# Substitutions in a Helical Minibinder against a Ferritin-Like Domain

## The starting design and how it sits

The target is a ferritin-like domain-containing protein from unclassified *Synechococcus*, and the sequence shown may be one domain of it. The binder is a minibinder of 63 residues. No binding was measured: the structures and the effects of every substitution are computational predictions.

Target sequence: MGSVHPRVLAALGRALSLELTSVQQYITHACLADLWQLNEPAALFRSEAGAEMQHSERIIQCMLSLGVAPASSQLRPVSSAEDLEGLLLADIQLENDLIFHYTESMRFCLLISDHLHVNFFKSLLEEEQQHAADLVKWLKVLQES

Starting binder sequence: DEEKLKELKEKYKNQLYQLAAIELLIEKNKNDPKFRKYYEKRYKEIKKAAKKTKKKIKEEEAK

In the modelled complex, the binder's helix 1 supplies most of the interface. Its L24 and L25 lie against target L44, with L24 also meeting target W138 and D134, and L25 meeting A43. A20 and A21 sit close to W138, and A21 also touches target E40, P41 and L44. Y17 packs among target L84, E85, L88, W138 and L142, while its backbone hydrogen-bonds to W138. Towards one end of the site, K13 meets L142, N14 meets L38 and L16 meets S145. Charged and polar contacts surround this core: Q18 hydrogen-bonds to target E40, K28 forms salt bridges with target E48 and D134, and R42, on helix 2, forms one with E40. I22 and Y39 also pack on E40. This design is the first current lead.

## Y17T, A21R and K28Q

Three helix 1 positions change together. Y17 fills the pocket around target L84 and W138, A21 sits against E40, P41, L44 and W138, and K28 pairs with E48 and D134. Binding with Y17T, A21R and K28Q is predicted to worsen greatly, and the current lead stays. The model no longer places the binder reliably, so no new contacts can be read. Loss of the aromatic ring, added bulk at 21 and loss of charge at 28 may all contribute, but they cannot be separated here.

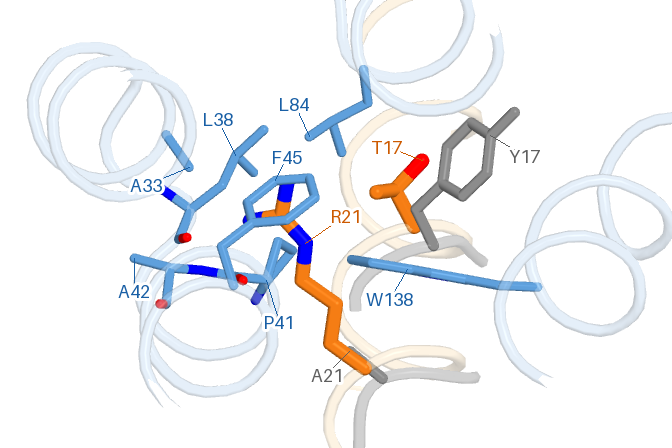
Close-up of Y17T and A21R, with the variant laid onto the earlier design's pose: old side chains gray, new ones orange, and target residues A33, L38, P41, A42, F45, L84 and W138 blue. These views use one predicted model apiece and draw its polar contacts as dashes; the discussion ignores those that don't recur across predictions.

## A21Y

This substitution stands alone, replacing the small A21 that lies against target E40, P41, L44 and W138. A21Y is likely a severe setback, and the current lead is kept. The binding pose is no longer predicted with confidence. The probable reason is size: a tyrosine is far larger than the alanine that fits closely here.

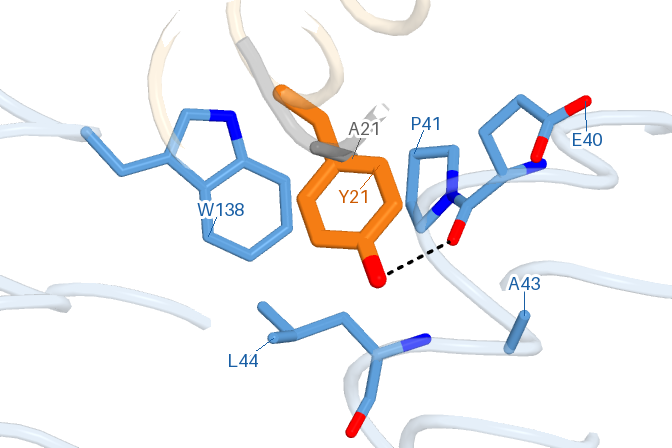
Close-up of A21Y with target residues E40, P41, A43, L44 and W138.

## L24E

L24 packs on target L44, D134 and W138, and here it becomes glutamate. The L24E variant is predicted to be a much weaker binder than the current lead, which remains in place. No dependable arrangement at the site is recovered. A negative charge is probably poorly suited to a place beside nonpolar L44 and W138 and the like-charged D134.

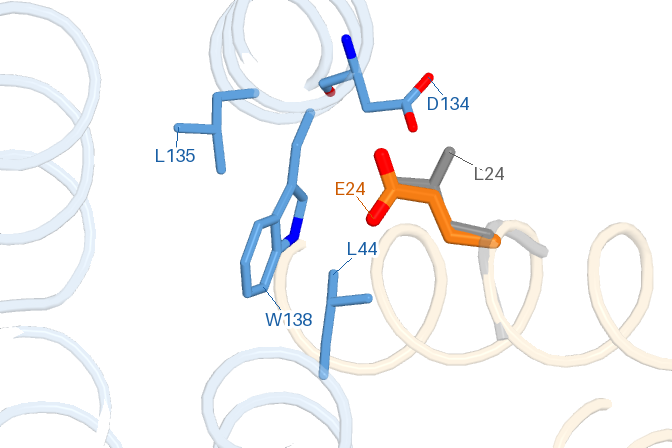
Close-up of L24E, laid onto the earlier design's pose, with target residues L44, D134, L135 and W138.

## N14P and Y17K

N14 packs on target L38, and Y17 on L84, E85, L88, W138 and L142. Binding with N14P and Y17K together is predicted to worsen, and the current lead is unchanged. The complex is still modelled, with P14 only grazing L38 and K17 resting on L38, L84 and L142. The side chain of binder Q18 gains a hydrogen bond to the backbone of target N39, and L25 gains packing on E40, but K13 loses L142, Q18 loses P41 and A21 loses L44. Proline tends to disturb a helix, which may matter here, though the pair leaves the two effects mixed.

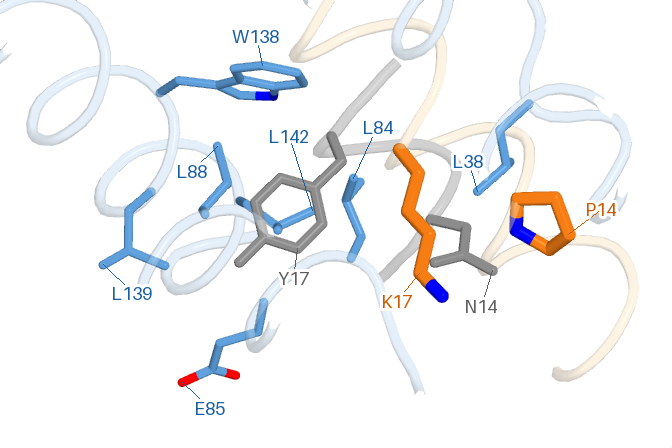
Close-up of Y17K and N14P with target residues L38, L84, E85, L88, W138, L139 and L142.

## L24H

Position 24 changes again, this time from leucine to histidine, against the same L44, D134 and W138. L24H is likely a setback, so the current lead stands. H24 keeps all three neighbours, but binder K28 loses its salt bridge with target D134. Histidine is more polar than leucine, which may suit this largely nonpolar spot less well.

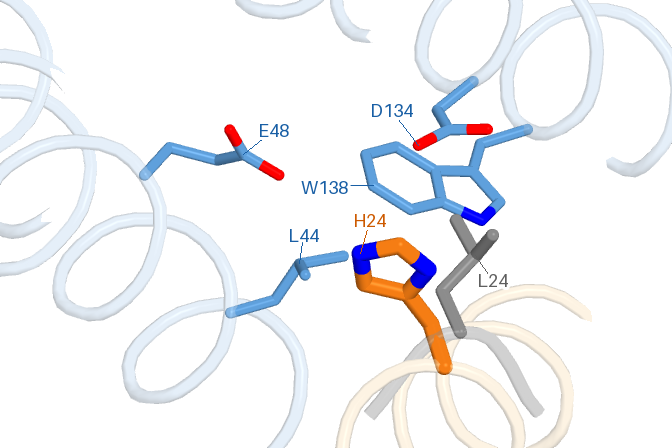
Close-up of L24H with target residues L44, E48, D134 and W138.

## E10R, I22Y and Y39E

E10 has no steady contact with the target, while I22 and Y39 both pack on target E40. The E10R, I22Y and Y39E variant is predicted to be a much weaker binder than the current lead, which is retained. Its placement on the target becomes uncertain. At 39 the new glutamate would bring a negative charge towards the negative E40, a plausible contributor, but the three substitutions are not isolated.

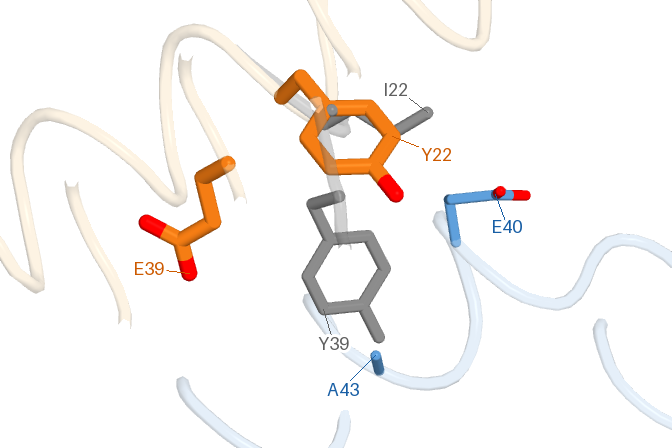
Close-up of I22Y and Y39E with target residues E40 and A43.

## E10D, A20S and K28A

E10 again lacks a steady contact, A20 packs on target W138 and V141, and K28 packs on L44 and pairs with E48 and D134. Binding with E10D, A20S and K28A is predicted to worsen greatly; the current lead carries on. The model gives no trustworthy pose. Alanine at 28 cannot form the lysine's salt bridges, which may explain part of the loss.

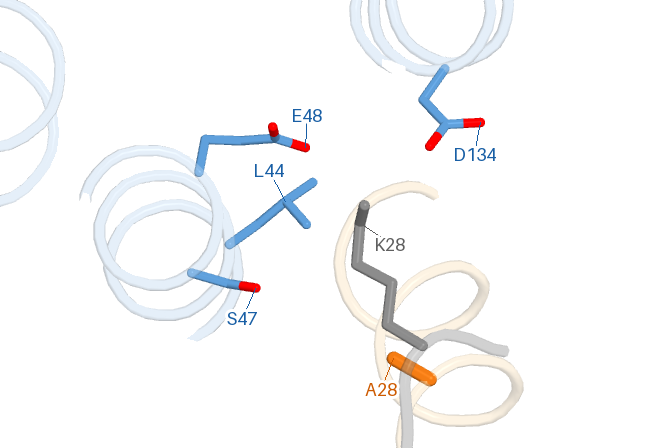
Close-up of K28A, laid onto the earlier design's pose, with target residues L44, S47, E48 and D134.

## E27Q, R42M and I46L

E27 lies at the edge of contact with target K137, R42 forms a salt bridge with target E40, and I46 makes only marginal contact with E40. The E27Q, R42M and I46L combination is likely a severe setback, and the current lead holds its place. The interface cannot be modelled with confidence. Methionine has no charge to pair with E40, a likely factor, although the other two substitutions may also matter.

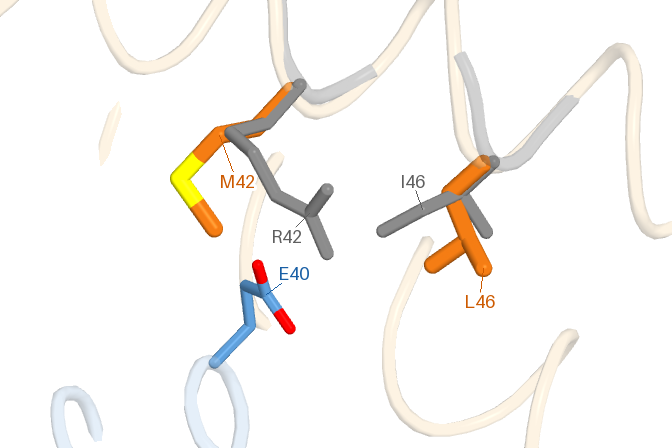
Close-up of R42M and I46L, laid onto the earlier design's pose, with target residue E40.

## Y12Q, K13I and L24A

Y12 sits at the fringe near target S145, K13 packs on L142, and L24 packs on L44, D134 and W138. The Y12Q, K13I and L24A variant is predicted to be a much weaker binder than the current lead, which does not change. No settled pose emerges. Alanine at 24 offers much less nonpolar surface than leucine, so lost packing is a reasonable but unproven explanation.

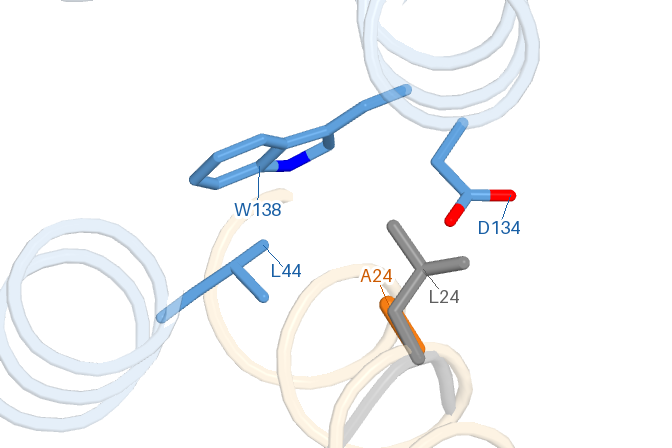
Close-up of L24A with target residues L44, D134 and W138.

## A21S and R42E

A21 touches target E40, P41, L44 and W138, and R42 pairs with E40. Binding with A21S and R42E is predicted to worsen greatly, leaving the current lead in force. The docked arrangement is lost from the prediction. Glutamate at 42 reverses the charge facing E40 and probably replaces attraction with repulsion; the share due to serine is unknown.

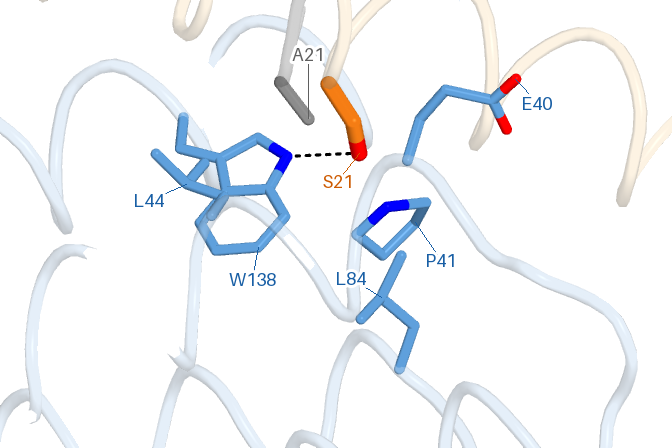
Close-up of A21S with target residues E40, P41, L44, L84 and W138.

## R42N

Here R42, the salt-bridge partner of target E40, changes by itself. R42N is likely a setback, and the current lead remains. N42 is left with only a marginal touch on E40. Asparagine is shorter and uncharged, so the loss of the ion pair is the likely reason.

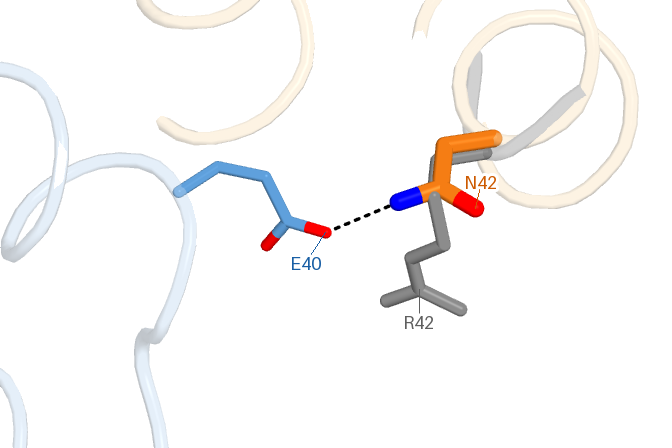
Close-up of R42N with target residue E40.

## Q18R

Q18 packs on target L38 and P41 and hydrogen-bonds to E40. The Q18R variant is predicted to be a stronger binder than the current lead, and it becomes the new one. R18 keeps L38 and P41, packs on E40 as well and forms a salt bridge with it. The positive charge opposite a glutamate is the probable source of the gain.

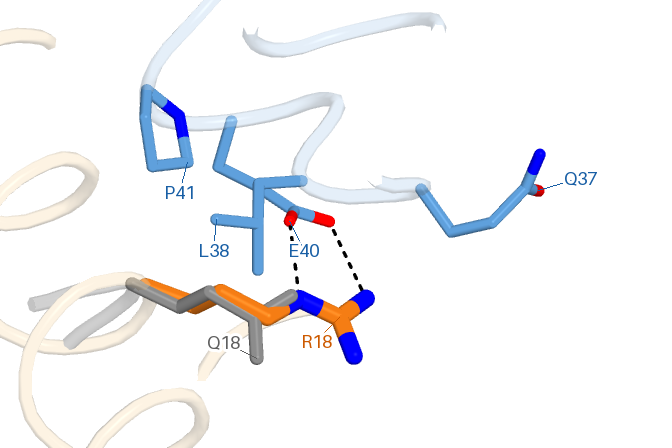
Close-up of Q18R with target residues Q37, L38, E40 and P41.

## Y17D and A21I

In the Q18R lead, Y17 packs on target L84 and L142 with its backbone hydrogen-bonded to W138, and A21 still meets E40, P41, L44 and W138. Binding with Y17D and A21I is predicted to worsen greatly, so Q18R stays the current lead. The binder's position can no longer be assigned confidently. A charged aspartate beside L84 and L142 and a bulkier residue at 21 are both plausible causes.

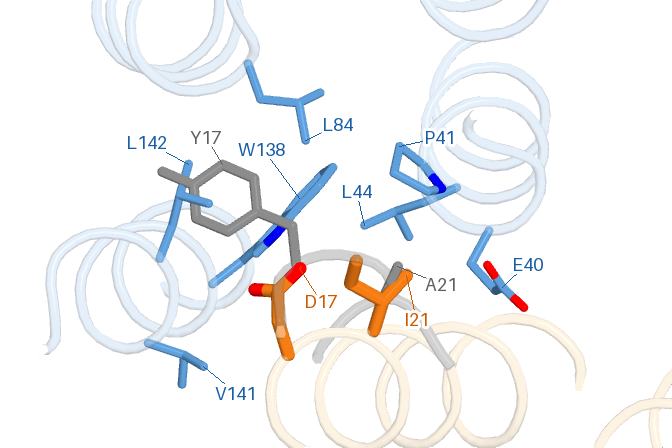
Close-up of A21I and Y17D with target residues E40, P41, L44, L84, W138, V141 and L142.

## L24H and L25N

L24 packs on target L44, D134 and W138, and its neighbour L25 on A43 and L44. The L24H and L25N pair is likely a severe setback, and the current lead is unaltered. No reliable pose is found. Both substitutions put more polar side chains against a nonpolar patch, which probably weakens the packing.

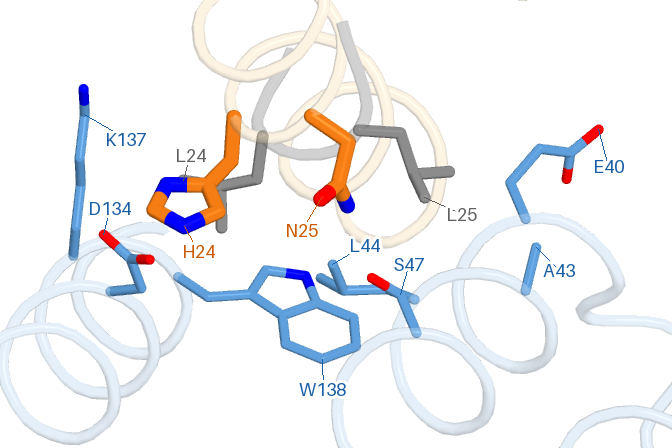
Close-up of L25N and L24H, laid onto the earlier design's pose, with target residues E40, A43, L44, S47, D134, K137 and W138.

## L16K, E23K and N29Y

L16 packs on target V141 and S145, while E23 and N29 have no steady contact. The L16K, E23K and N29Y variant is predicted to be a stronger binder than the current lead and takes its place, with Q18R carried along. K16 keeps S145 but not V141, K23 just reaches V141, and Y29 remains out of contact. Elsewhere, the side chain of N14 hydrogen-bonds to the backbone of target W36, Y17 gains L38 and A20 gains L142; K13 loses L142, Y17 loses its backbone hydrogen bond to W138, and A21 loses L44. These mixed changes do not clearly explain the gain or show which substitution drives it.

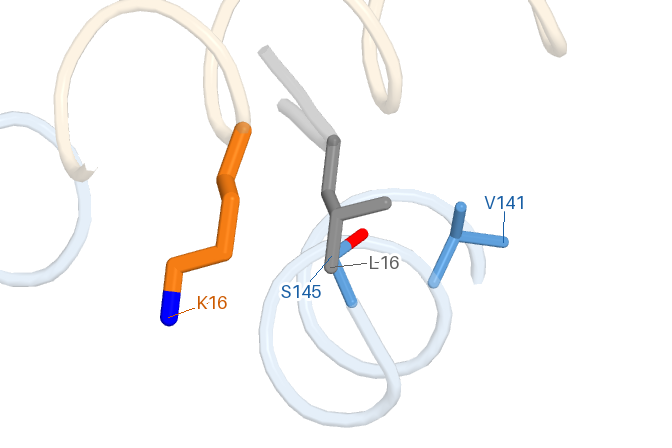
Close-up of L16K with target residues V141 and S145.

## Y17K and I22G

Y17 now packs on target L38, L84 and L142, and I22 on E40. Binding with Y17K and I22G is predicted to improve, and the variant becomes the current lead with all earlier accepted substitutions. K17 holds the same three neighbours, while G22 scarcely meets E40. A21 gains W138 and L25 gains A43, whereas N14 loses its hydrogen bond to the backbone of W36 and A20 loses V141 and L142. Lysine's long carbon chain can still pack on nonpolar residues, but the contacts do not settle why the pair does better.

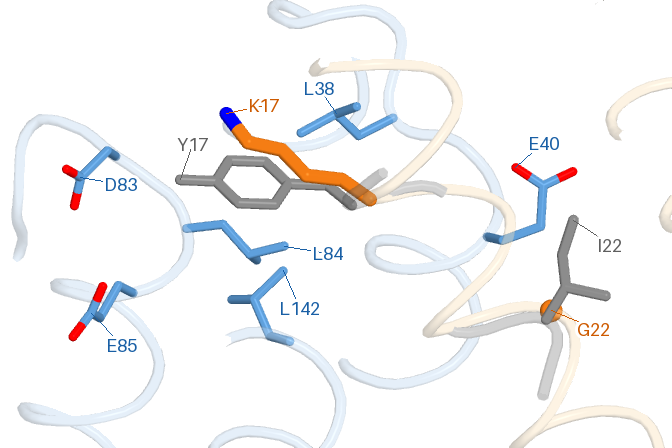
Close-up of Y17K and I22G with target residues L38, E40, D83, L84, E85 and L142.

## E7A

E7 has no steady contact with the target. E7A is likely a wash, and the current lead is kept without it. A7 makes no steady contact either, which fits the absence of a clear effect.

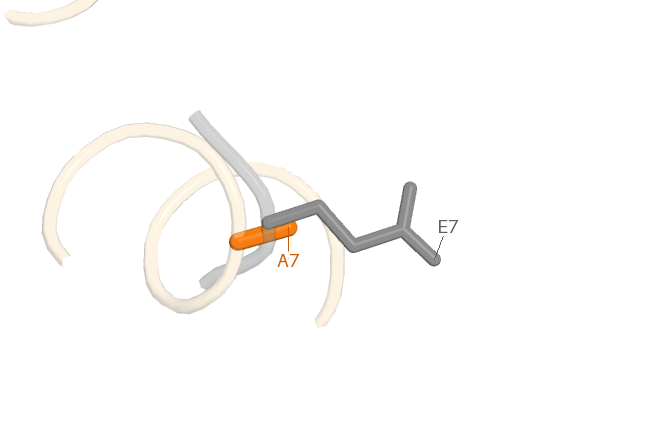
Close-up of E7A, with no target residue close enough to be drawn.

## N14K and E27R

N14 packs on target L38, and in this lead E27 forms a salt bridge with target K137. The N14K and E27R variant is predicted to be a much weaker binder than the current lead, which stays. The modelled association becomes unreliable. Arginine at 27 would set a positive charge near the positive K137, a likely contributor, though N14K may add to the loss.

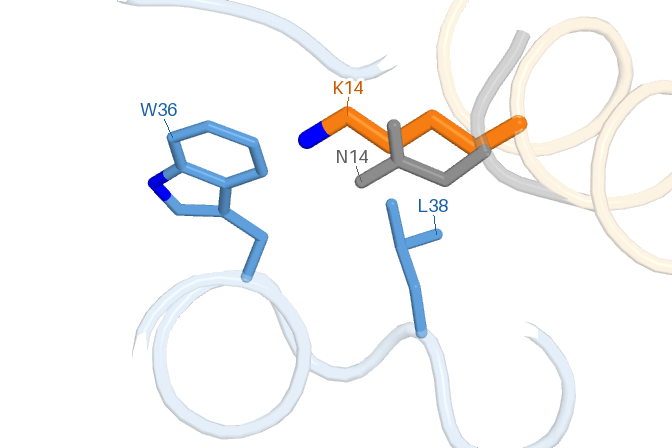
Close-up of N14K with target residues W36 and L38.

## L25M

L25 packs on target E40, A43 and L44. Binding with L25M is predicted to worsen greatly, and the current lead is again unchanged. The pose loses its confidence. Methionine is also nonpolar and similar in size, so the contacts do not explain so large an effect.

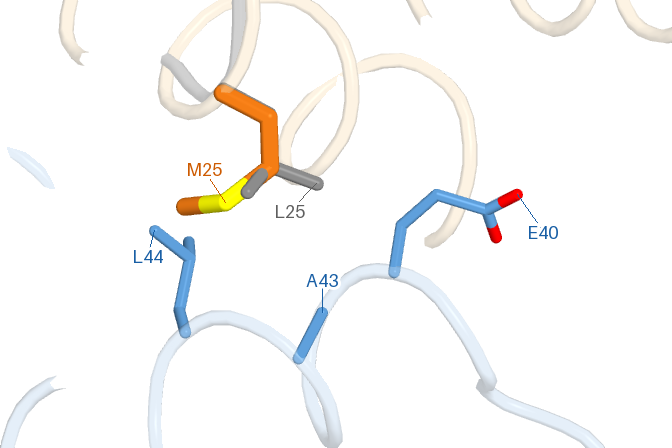
Close-up of L25M, laid onto the earlier design's pose, with target residues E40, A43 and L44.

## The final design

The best design overall is the Y17K and I22G variant, which also carries Q18R, L16K, E23K and N29Y. It is predicted to bind far better than the starting design, with a confidently modelled interface.

Final binder sequence: DEEKLKELKEKYKNQKKRLAAGKLLIEKYKNDPKFRKYYEKRYKEIKKAAKKTKKKIKEEEAK

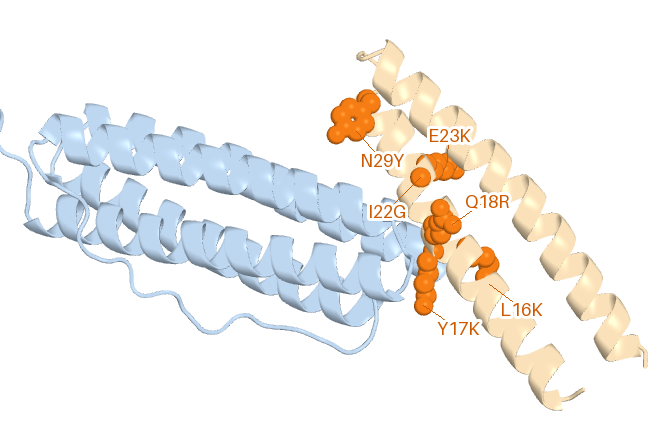
The whole final complex, with the target pale blue, the binder pale orange, and the side chains that differ from the start shown as orange spheres.

## What this target wants from a binder

The predictions favor a helix that places leucines at binder positions 24 and 25, against target L44 with W138 and A43 close by. At 24, glutamate and histidine each do worse alone, and alanine fares badly in company. At 25, even methionine alone is predicted to be costly, for reasons that remain unclear. Position 21 favors alanine: tyrosine alone is strongly disfavored, and arginine, isoleucine and serine all appear in losing combinations.

Around this core, target E40 calls for positive charge. Arginine at 18 is favored on its own evidence, and arginine at 42 is worth keeping, since asparagine alone weakens the prediction and methionine or glutamate accompanies larger losses. Lysine at 28 and glutamate at 27 also seem worth keeping, the latter opposite target K137, but their replacements were only tried in combination.

Position 17 is less settled. Lysine appears in both a weaker and a stronger combination, whereas threonine and aspartate appear only in much weaker ones; a long side chain that can lie along L38, L84 and L142 seems the safer choice. The gains that came with lysines at 16 and 23, tyrosine at 29 and glycine at 22 belong to groups, not to any single residue. Position 7, away from the target, tolerates alanine with little predicted effect. Above all, the predictions advise against bulk at 21, polar or charged residues at 24, and negative charge facing E40.